A tryptophan, big and flat, stands out among the methionines, prolines and glutamates on one face of a HigA family addiction module antidote protein from Betaproteobacteria. That protein is our target, and the site combines helical surface with loops, including the N-terminal tail.

The target sequence: MNRMHNPPHPGTVLAEWLEGVDDMTITAFAAHIGVTRATLSRILNGHSSITPDIAIRLEDALGASREMWSGMQMAHDLWLAAQKPRPRIKRLIRRTVEDAAA

The starting design, a 68-residue minibinder: MTDEELEEIKKAIEEALEKMPESKKNSSLAKFLRYLLENPDSDEIIRNYLKDPKSLEIFIEFLQSFIQ

The predicted pose of the binder on its target:
């Protein structure tokens, strides 16, 4: 699977998408998709995830598929997680000659 | 989505990237659009993301809003 380098939070893409809809306010769009303004605002600022439920609502409202919204969210989350340090974790597979010699 | 529809959306994305205001060229949307054009698997991604004719029409109209 091809991983996007430094993928944006999908909420910031959504915010830019909404800028293209004439006379659309955060409050009006939140009401349109049936969520609170606070919930939508956190998503647009990149502070909350687009959940599968929200992705379905966005598909209905905007046409871009739930797979697009959820896929962008997963790519963003995986990229950020991958940037954080963590202990080395050994693969749980059969031992190789190299591993046996250690 | 037909091959003709796929080429239509790619042209719309290229036009939006070329004509968008300078302030938008480093935006999250611009980055996503460039990813869609540059990824060798982008055809499959676009087909999955914009599966039906209504979605395609809406997305093209949205892209037009950035160049007008």
């Amino acid at each position: 699977m091809n991983r996007m380098h430094n993928p944006p939070h999908p909420g910031t893409v959504l915010a830019e998408w909404l800028e293209g809809v004439d006379d659309m306010t955060i409050t009006a769009f939140a009401a349109h998709i049936g969520v609170t303004r606070a919930t939508l605002s956190r998503i647009l600022n990149g502070h909350s995830s687009i959940t599968p439920d929200i992705a379905i609502r966005l598909e209905d409202a905007l046409g871009a598929s739930r797979e697009m919204w959820s896929g962008m969210q997963m790519a963003h989350d995986l990229w950020l997680a991958a940037q954080k340090p963590r202990p080395r974790i050994k693969r749980l597979i059969r031992r190789t000659v190299e591993d046996a010699a250690a | 989505m037909t091959d003709e529809e796929l080429e239509e959306i790619k042209k719309a994305i290229e036009e939006a990237l070329e004509k968008m205001p300078e302030s938008k060229k480093n935006s999250s949307l611009a980055k996503f659009l460039r990813y869609l054009l540059e990824n060798p698997d982008s055809d499959e991604i676009i087909r999955n993301y914009l599966k039906d004719p209504k979605s395609l029409e809406i997305f093209i109209e949205f892209l037009q809003s950035f160049i007008q």

Every structure and binding outcome here is computed, and none comes from a measurement. Each step mutates the working design, meaning the best binder so far.

The first step is Phe32→Asn + Ile58→Met, in the binder's second and fourth helices. The starting design cannot be placed reliably on the target, so neither old residue has known partners. Versus the start, this variant is probably the weaker binder. It has no dependable placement either, which leaves no contacts to explain the result, and both mutations are dropped.

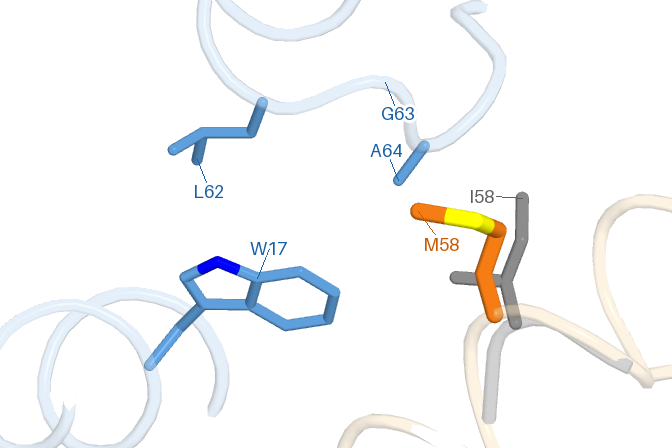
Ile58→Met, with the old binder laid onto the new pose, shows the old side chain in gray, the new one in orange, and target Trp17, Leu62, Gly63 and Ala64 in blue. Only one of the repeated predictions is pictured each time, with dashes for its possible hydrogen bonds; the text follows the consensus of the predictions, so the two can differ.

Next comes Tyr35→Trp + Leu50→Phe, in helix 2 and the loop after helix 3, again with no trustworthy contacts for the old residues. When the pair is introduced, predicted binding improves. The binder now settles into place: Trp35 rests on target Met4 and hydrogen-bonds to the backbone of target Asn2, while Phe50 lies against target Met68. Anchoring both the tail and a helix may be what helps, though neither mutation can be credited alone. This becomes the working design.

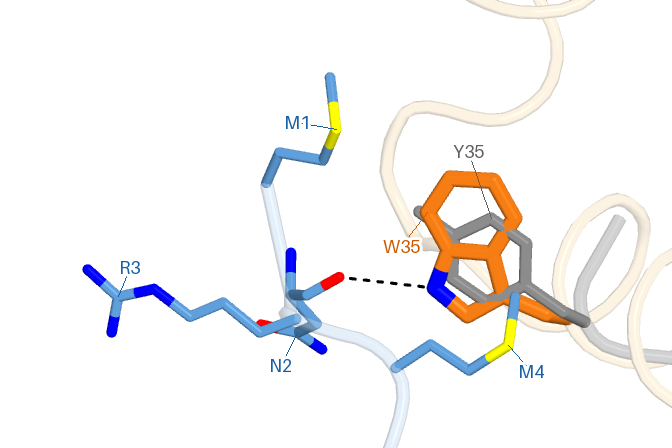
Tyr35→Trp is shown beside target Met1, Asn2, Arg3 and Met4.

Ile67→Ala trims a residue near the end of helix 4 that has no lasting contact with the target. Grafting it onto the working design leaves the modelled grip about the same. Alanine finds no partner either, which likely explains the indifference. Elsewhere, binder Tyr49 and Ile58 pick up target Gly71 and Gly63, respectively, and binder Lys24 loses its salt bridge to target Glu19. Ile67 stays.

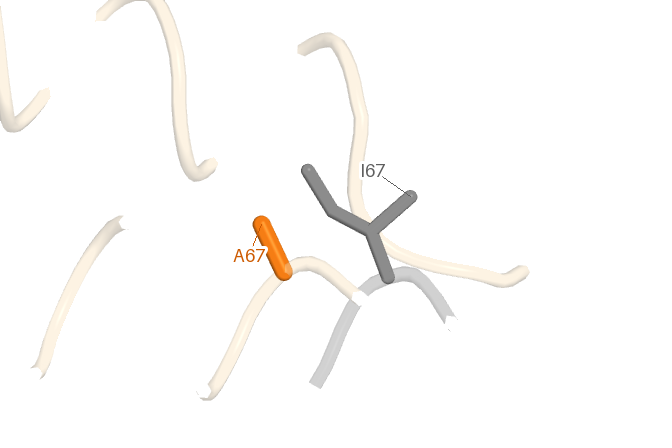
Ile67→Ala appears with no target residue near enough to draw.

Leu29→Thr changes a helix 2 residue that hydrogen-bonds to target Glu16 through its backbone alone. The mutation is predicted to make the design bind better. Threonine keeps that bond and adds another from its hydroxyl, and offering the glutamate a side-chain partner is a plausible source of the gain. It comes even though binder Lys24 lets go of target Glu19 and binder Lys31 loses its bond to the backbone of target His5. Thr29 is carried forward.

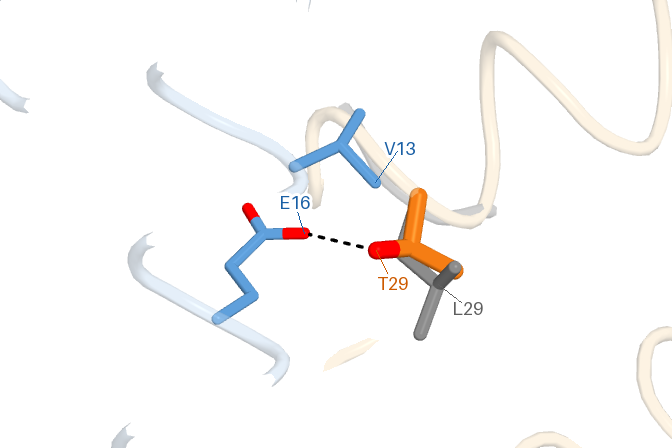
Leu29→Thr is shown with target Val13 and Glu16.

In helix 3, Tyr49→Glu replaces a ring that leans on target Glu67 and Met68, at a position whose backbone bonds to target Ser65. Against the working design, this is predicted to leave a far poorer binder. The glutamate hydrogen-bonds to Ser65 and still touches Met68, but binder Phe50 comes off Met68 and binder Lys31 loses its bond to the backbone of target Asn6. A negative charge probably makes a bad substitute for a broad ring beside a methionine and another glutamate. Tyr49 remains.

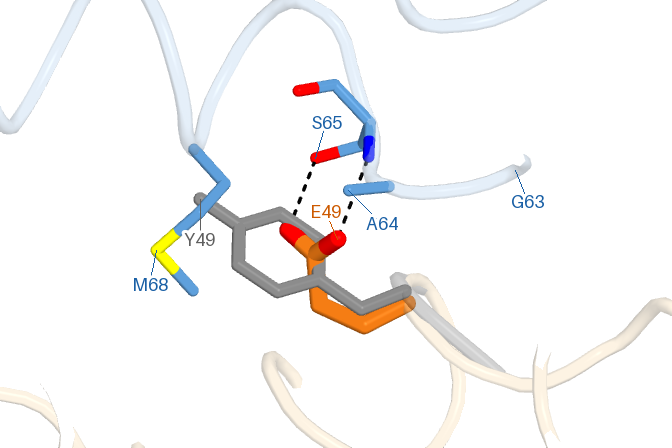
Tyr49→Glu, with the old binder laid onto the new pose, is shown near target Gly63, Ala64, Ser65 and Met68.

Trp35→Leu returns to helix 2, where the tryptophan now simply rests on target Met4. Versus the working design, the leucine variant is predicted to be much the stronger binder. Leu35 touches both Met4 and Pro7 of the target, and binder Tyr49 gains a hydrogen bond to the backbone of target Gly71. The smaller, branched side chain seems to fit the tail better than a rigid ring, perhaps letting the rest of the binder seat more closely. Leu35 joins the working design.

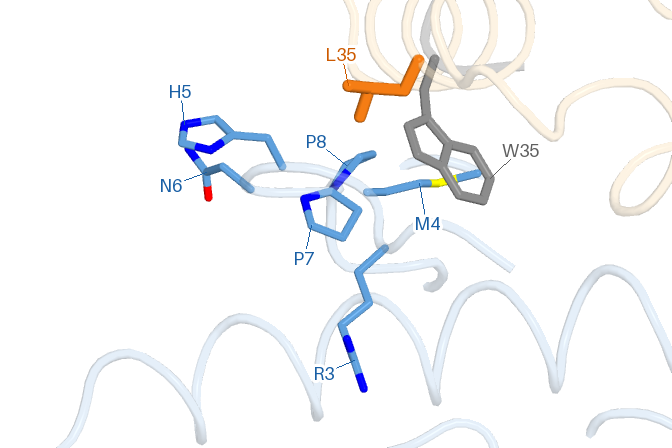
Trp35→Leu is shown along the target stretch from Arg3 to Pro8.

Lys31→Arg exchanges one positive residue for another in helix 2, where the lysine lies against target Pro8. With arginine introduced, computed binding holds steady. Arg31 keeps the proline contact and hydrogen-bonds to the backbone of target Asn6. Lysine makes that same bond in some of the other models, so arginine probably offers little that is new. The working design keeps Lys31.

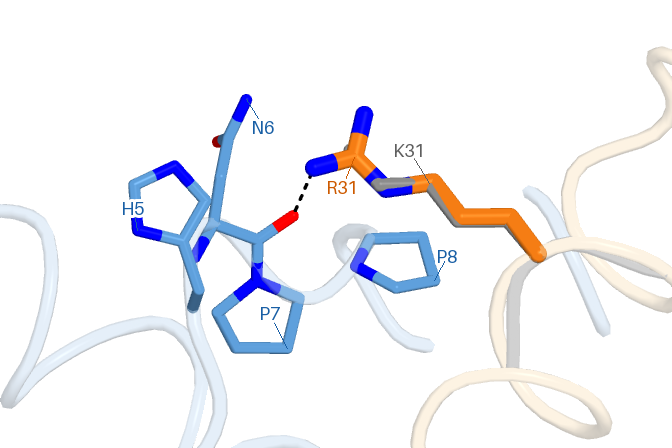
Lys31→Arg appears beside target His5, Asn6, Pro7 and Pro8.

Ser28→Ala removes a hydroxyl at the start of helix 2. The serine hydrogen-bonds to target Thr12, nestles against Thr12 and Val13, and bonds through its backbone to target Glu16. Putting alanine here leaves the predicted grip essentially unchanged. Only the side-chain bond to Thr12 disappears, suggesting that the close fit and the backbone bond matter more than the hydroxyl. Ser28 is retained.

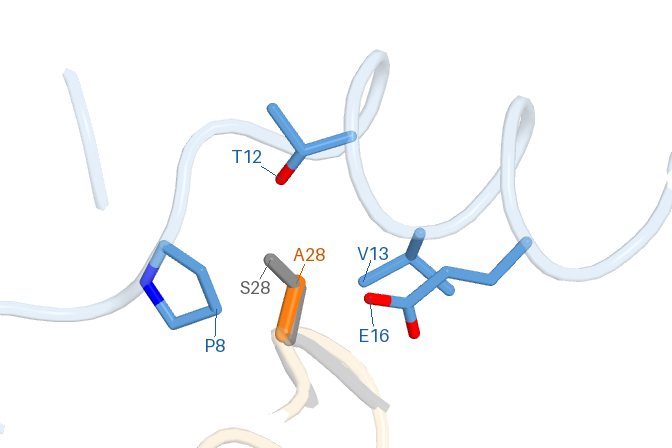
Ser28→Ala is shown among target Pro8, Thr12, Val13 and Glu16.

One turn along the helix, Phe32→Met swaps a ring that touches target Met72 for a flexible chain. The design is expected to bind no differently. Met32 reaches target Val13 as well as Met72, while binder Leu35 loses target Met4 and binder Tyr49 loses its bond to the backbone of target Gly71. The gains and losses may cancel, with either hydrophobic side chain able to fill the space. Phe32 stays.

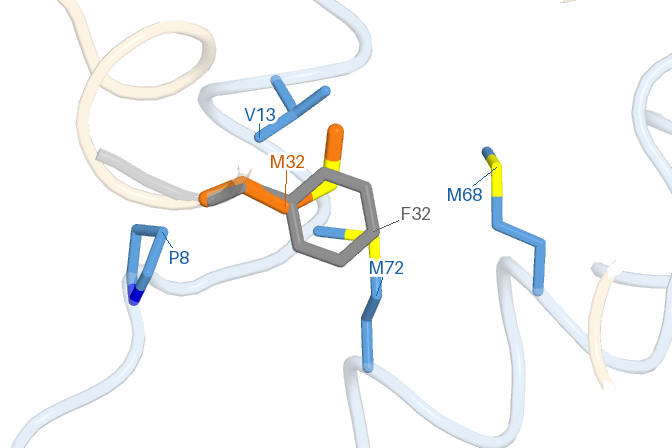
Phe32→Met is shown with target Pro8, Val13, Met68 and Met72.

Lys51→Pro alters the loop between helices 3 and 4, where the lysine has no consistent target partner. Against the working design, it is predicted to give a better binder. Pro51 sits against target Glu67. That contact may help directly, and because proline restricts the backbone, it may also steady the neighbouring binder residues Tyr49 and Phe50. The working design takes on Pro51.

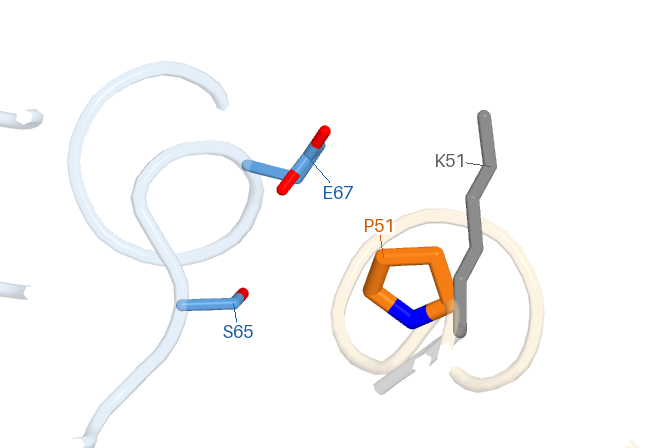
Lys51→Pro appears next to target Ser65 and Glu67.

Tyr49→His puts a smaller ring in helix 3. By now the tyrosine covers target Met68, Gly71 and Met72, hydrogen-bonds to the backbones of the latter two, and keeps its own backbone bond to target Ser65. Versus the working design, the histidine variant is probably the weaker binder. His49 holds on to Ser65, Met68 and Gly71 but gives up the Met72 contact and the bonds the tyrosine hydroxyl made. It is likely too short to span this patch, and the mutation is discarded.

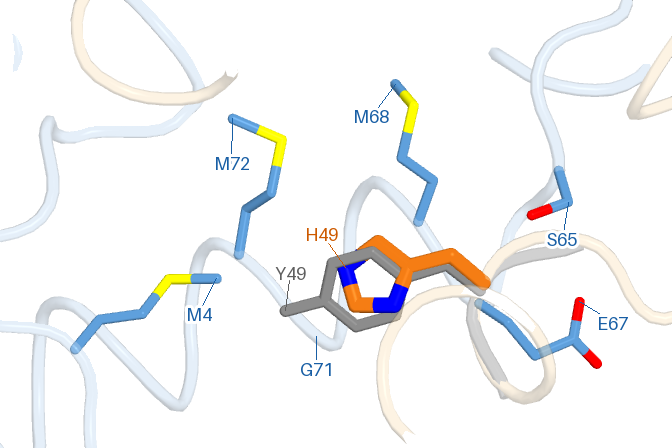
Tyr49→His is shown among target Met4, Ser65, Glu67, Met68, Gly71 and Met72.

Pro40→Leu + Phe62→Leu changes a loop proline touching target Asn2 and a helix 4 ring touching target Trp17. When both are introduced, predicted binding declines. Each leucine keeps the old partner, and Leu62 adds target Ala64. On the binder, Thr29 gains a hydrogen bond to target Trp17 and Phe66 meets target Glu16 and Trp17, but Asn39 loses its hold on target Asn2 and Ser55 leaves target Ser65. This step alone cannot divide the blame, and neither mutation is kept.

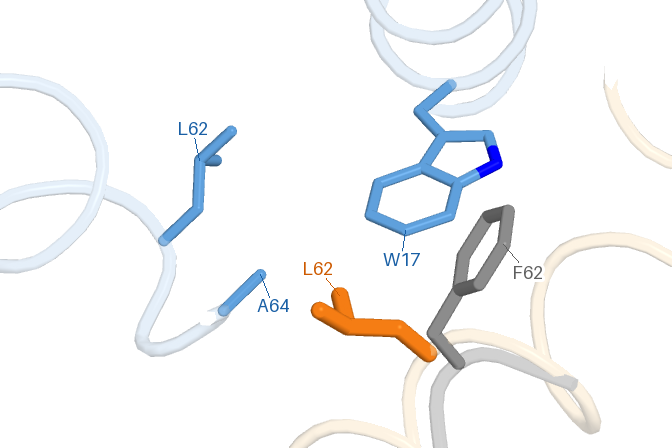
Phe62→Leu is shown with target Trp17, Leu62 and Ala64.

Pro40→Leu then comes by itself, replacing the proline that meets target Asn2 in the loop after helix 2. Grafting it onto the working design loosens the modelled grip. Leu40 still touches Asn2, and binder Ser55 again parts from target Ser65. The local contacts explain little, though proline may be holding the loop in a useful shape. This mutation could account for the previous decline, leaving the effect of Phe62→Leu unknown. Pro40 stays.

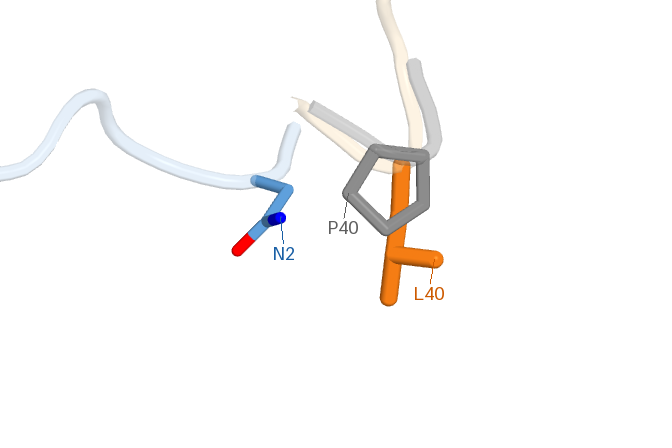
Pro40→Leu appears beside target Asn2.

Ser28→Ala comes up again, now with Pro51 in place and the serine still engaging target Thr12, Val13 and Glu16. In the prediction, the design binds about as well as before. Alanine once more keeps the packing and the backbone bond while giving up the hydrogen bond to Thr12, which supports the idea that the hydroxyl is dispensable. The working design is unchanged.

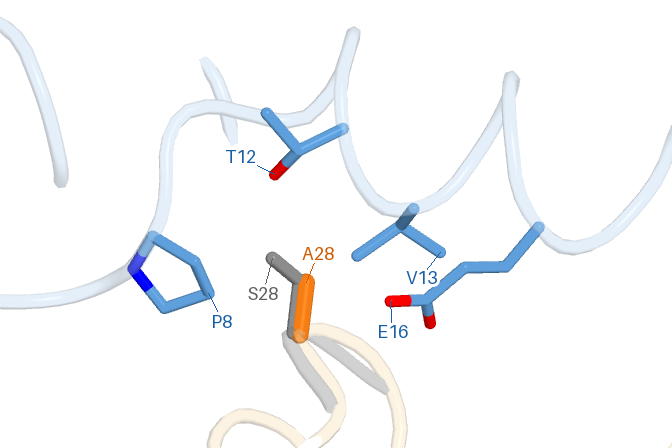
Ser28→Ala is drawn with target Pro8, Thr12, Val13 and Glu16.

Ser28→Arg puts a long, charged side chain where that same serine sits against target Thr12 and Val13. Against the working design, it is predicted to leave a poorer binder. Arg28 hydrogen-bonds to Thr12, keeps the backbone bond to target Glu16, and spreads over target Pro8, Thr12 and Glu16, but no longer touches Val13. Since serine and alanine both suit this spot, arginine is probably too bulky to tuck in. It is set aside.

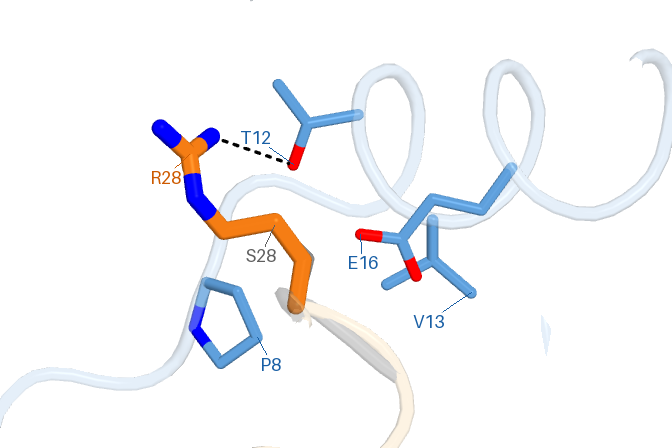
Ser28→Arg is shown among target Pro8, Thr12, Val13 and Glu16.

In the loop just before helix 2, Ser27→Tyr enlarges a residue that only grazes target Glu16. Versus the working design, this variant is probably an equally good binder. Tyr27 lies across target Glu16 and Glu19 and hydrogen-bonds to the latter. Meanwhile binder Phe32 gains target Pro8, and binder Ser28 loses target Val13. Contacts with charged residues at the rim may be worth little, because water already serves them well. Ser27 remains.

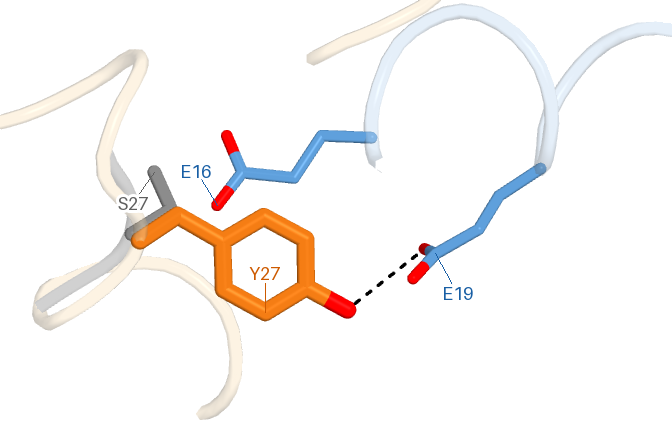
Ser27→Tyr appears alongside target Glu16 and Glu19.

Phe50→Tyr adds a hydroxyl to the loop ring that rests on target Met68. With this mutation introduced, computed binding declines. Tyr50 still rests on Met68, and binder Lys31 gains contact with target Asn6, so the contacts offer no clear explanation. One possibility is that the hydroxyl enters a greasy spot without finding a hydrogen-bond partner. Phe50 is kept.

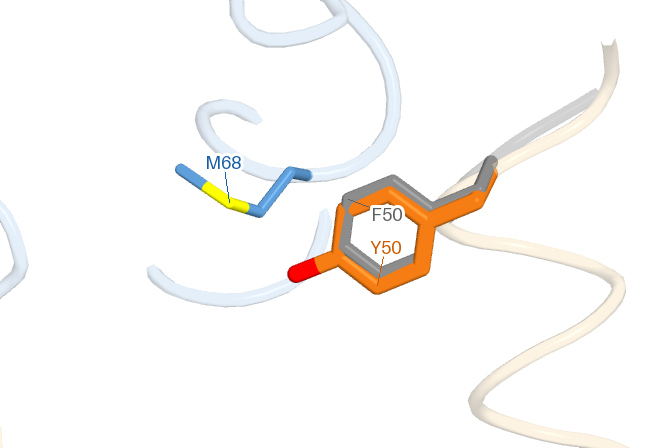
Phe50→Tyr is shown against target Met68.

Thr29→Ile + Phe59→Leu changes the helix 2 threonine that bonds to target Glu16 and a helix 4 ring that bridges target Trp17 and Met68. Grafting both onto the working design leaves the predicted grip about where it was. Ile29 keeps only the backbone bond to Glu16 but adds target Val13, while Leu59 merely brushes Trp17. On the binder, Ser28 takes up a side-chain bond to target Glu16, Phe32 gains target Met4 and Pro8, and Tyr49 loses its bond to the backbone of target Met72. Neighbours may be making up for the losses, so neither mutation can be called neutral alone. The pair is not adopted.

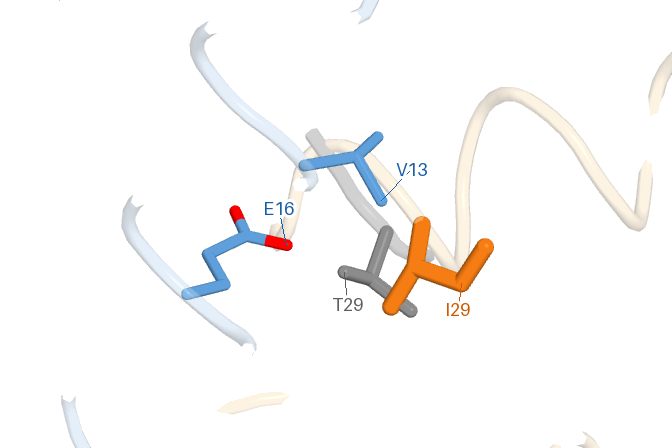
Thr29→Ile is shown with target Val13 and Glu16.

The best design overall is the start with Leu29→Thr + Tyr35→Leu + Leu50→Phe + Lys51→Pro. It has a confidently modelled interface and is predicted to bind far better than the starting design.

Its sequence: MTDEELEEIKKAIEEALEKMPESKKNSSTAKFLRLLLENPDSDEIIRNYFPDPKSLEIFIEFLQSFIQ

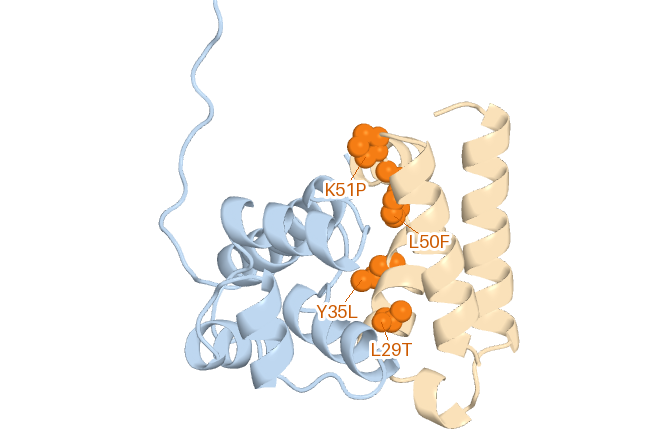
The whole final complex has the target in pale blue, the binder in pale orange, and the side chains that differ from the start as orange spheres.

So what does this target want? Along binder helix 2, the predictions favor a small residue at 28 against target Thr12 and Val13, and a side-chain hydrogen bond to target Glu16, which Thr29 supplies. They accept phenylalanine or methionine at 32 against target Met72, and strongly prefer leucine to tryptophan at 35, against target Met4 and Pro7.

Around target Met68, they favor tyrosine at binder position 49, long enough to reach the backbone of target Gly71 and Met72, followed by phenylalanine at 50 and proline at 51. Proline is also preferred at 40, beside target Asn2. Binder Phe59 and Phe62 cover target Trp17, although neither is tested alone.

The choices to avoid, by these predictions, are a bulky arginine at 28, leucine at 40, a charged or shorter side chain at 49, and an added hydroxyl at 50. Extra hydrogen bonds from positions 27 and 31 bring no predicted gain, which suggests that a side chain's fit matters more here than how much it touches.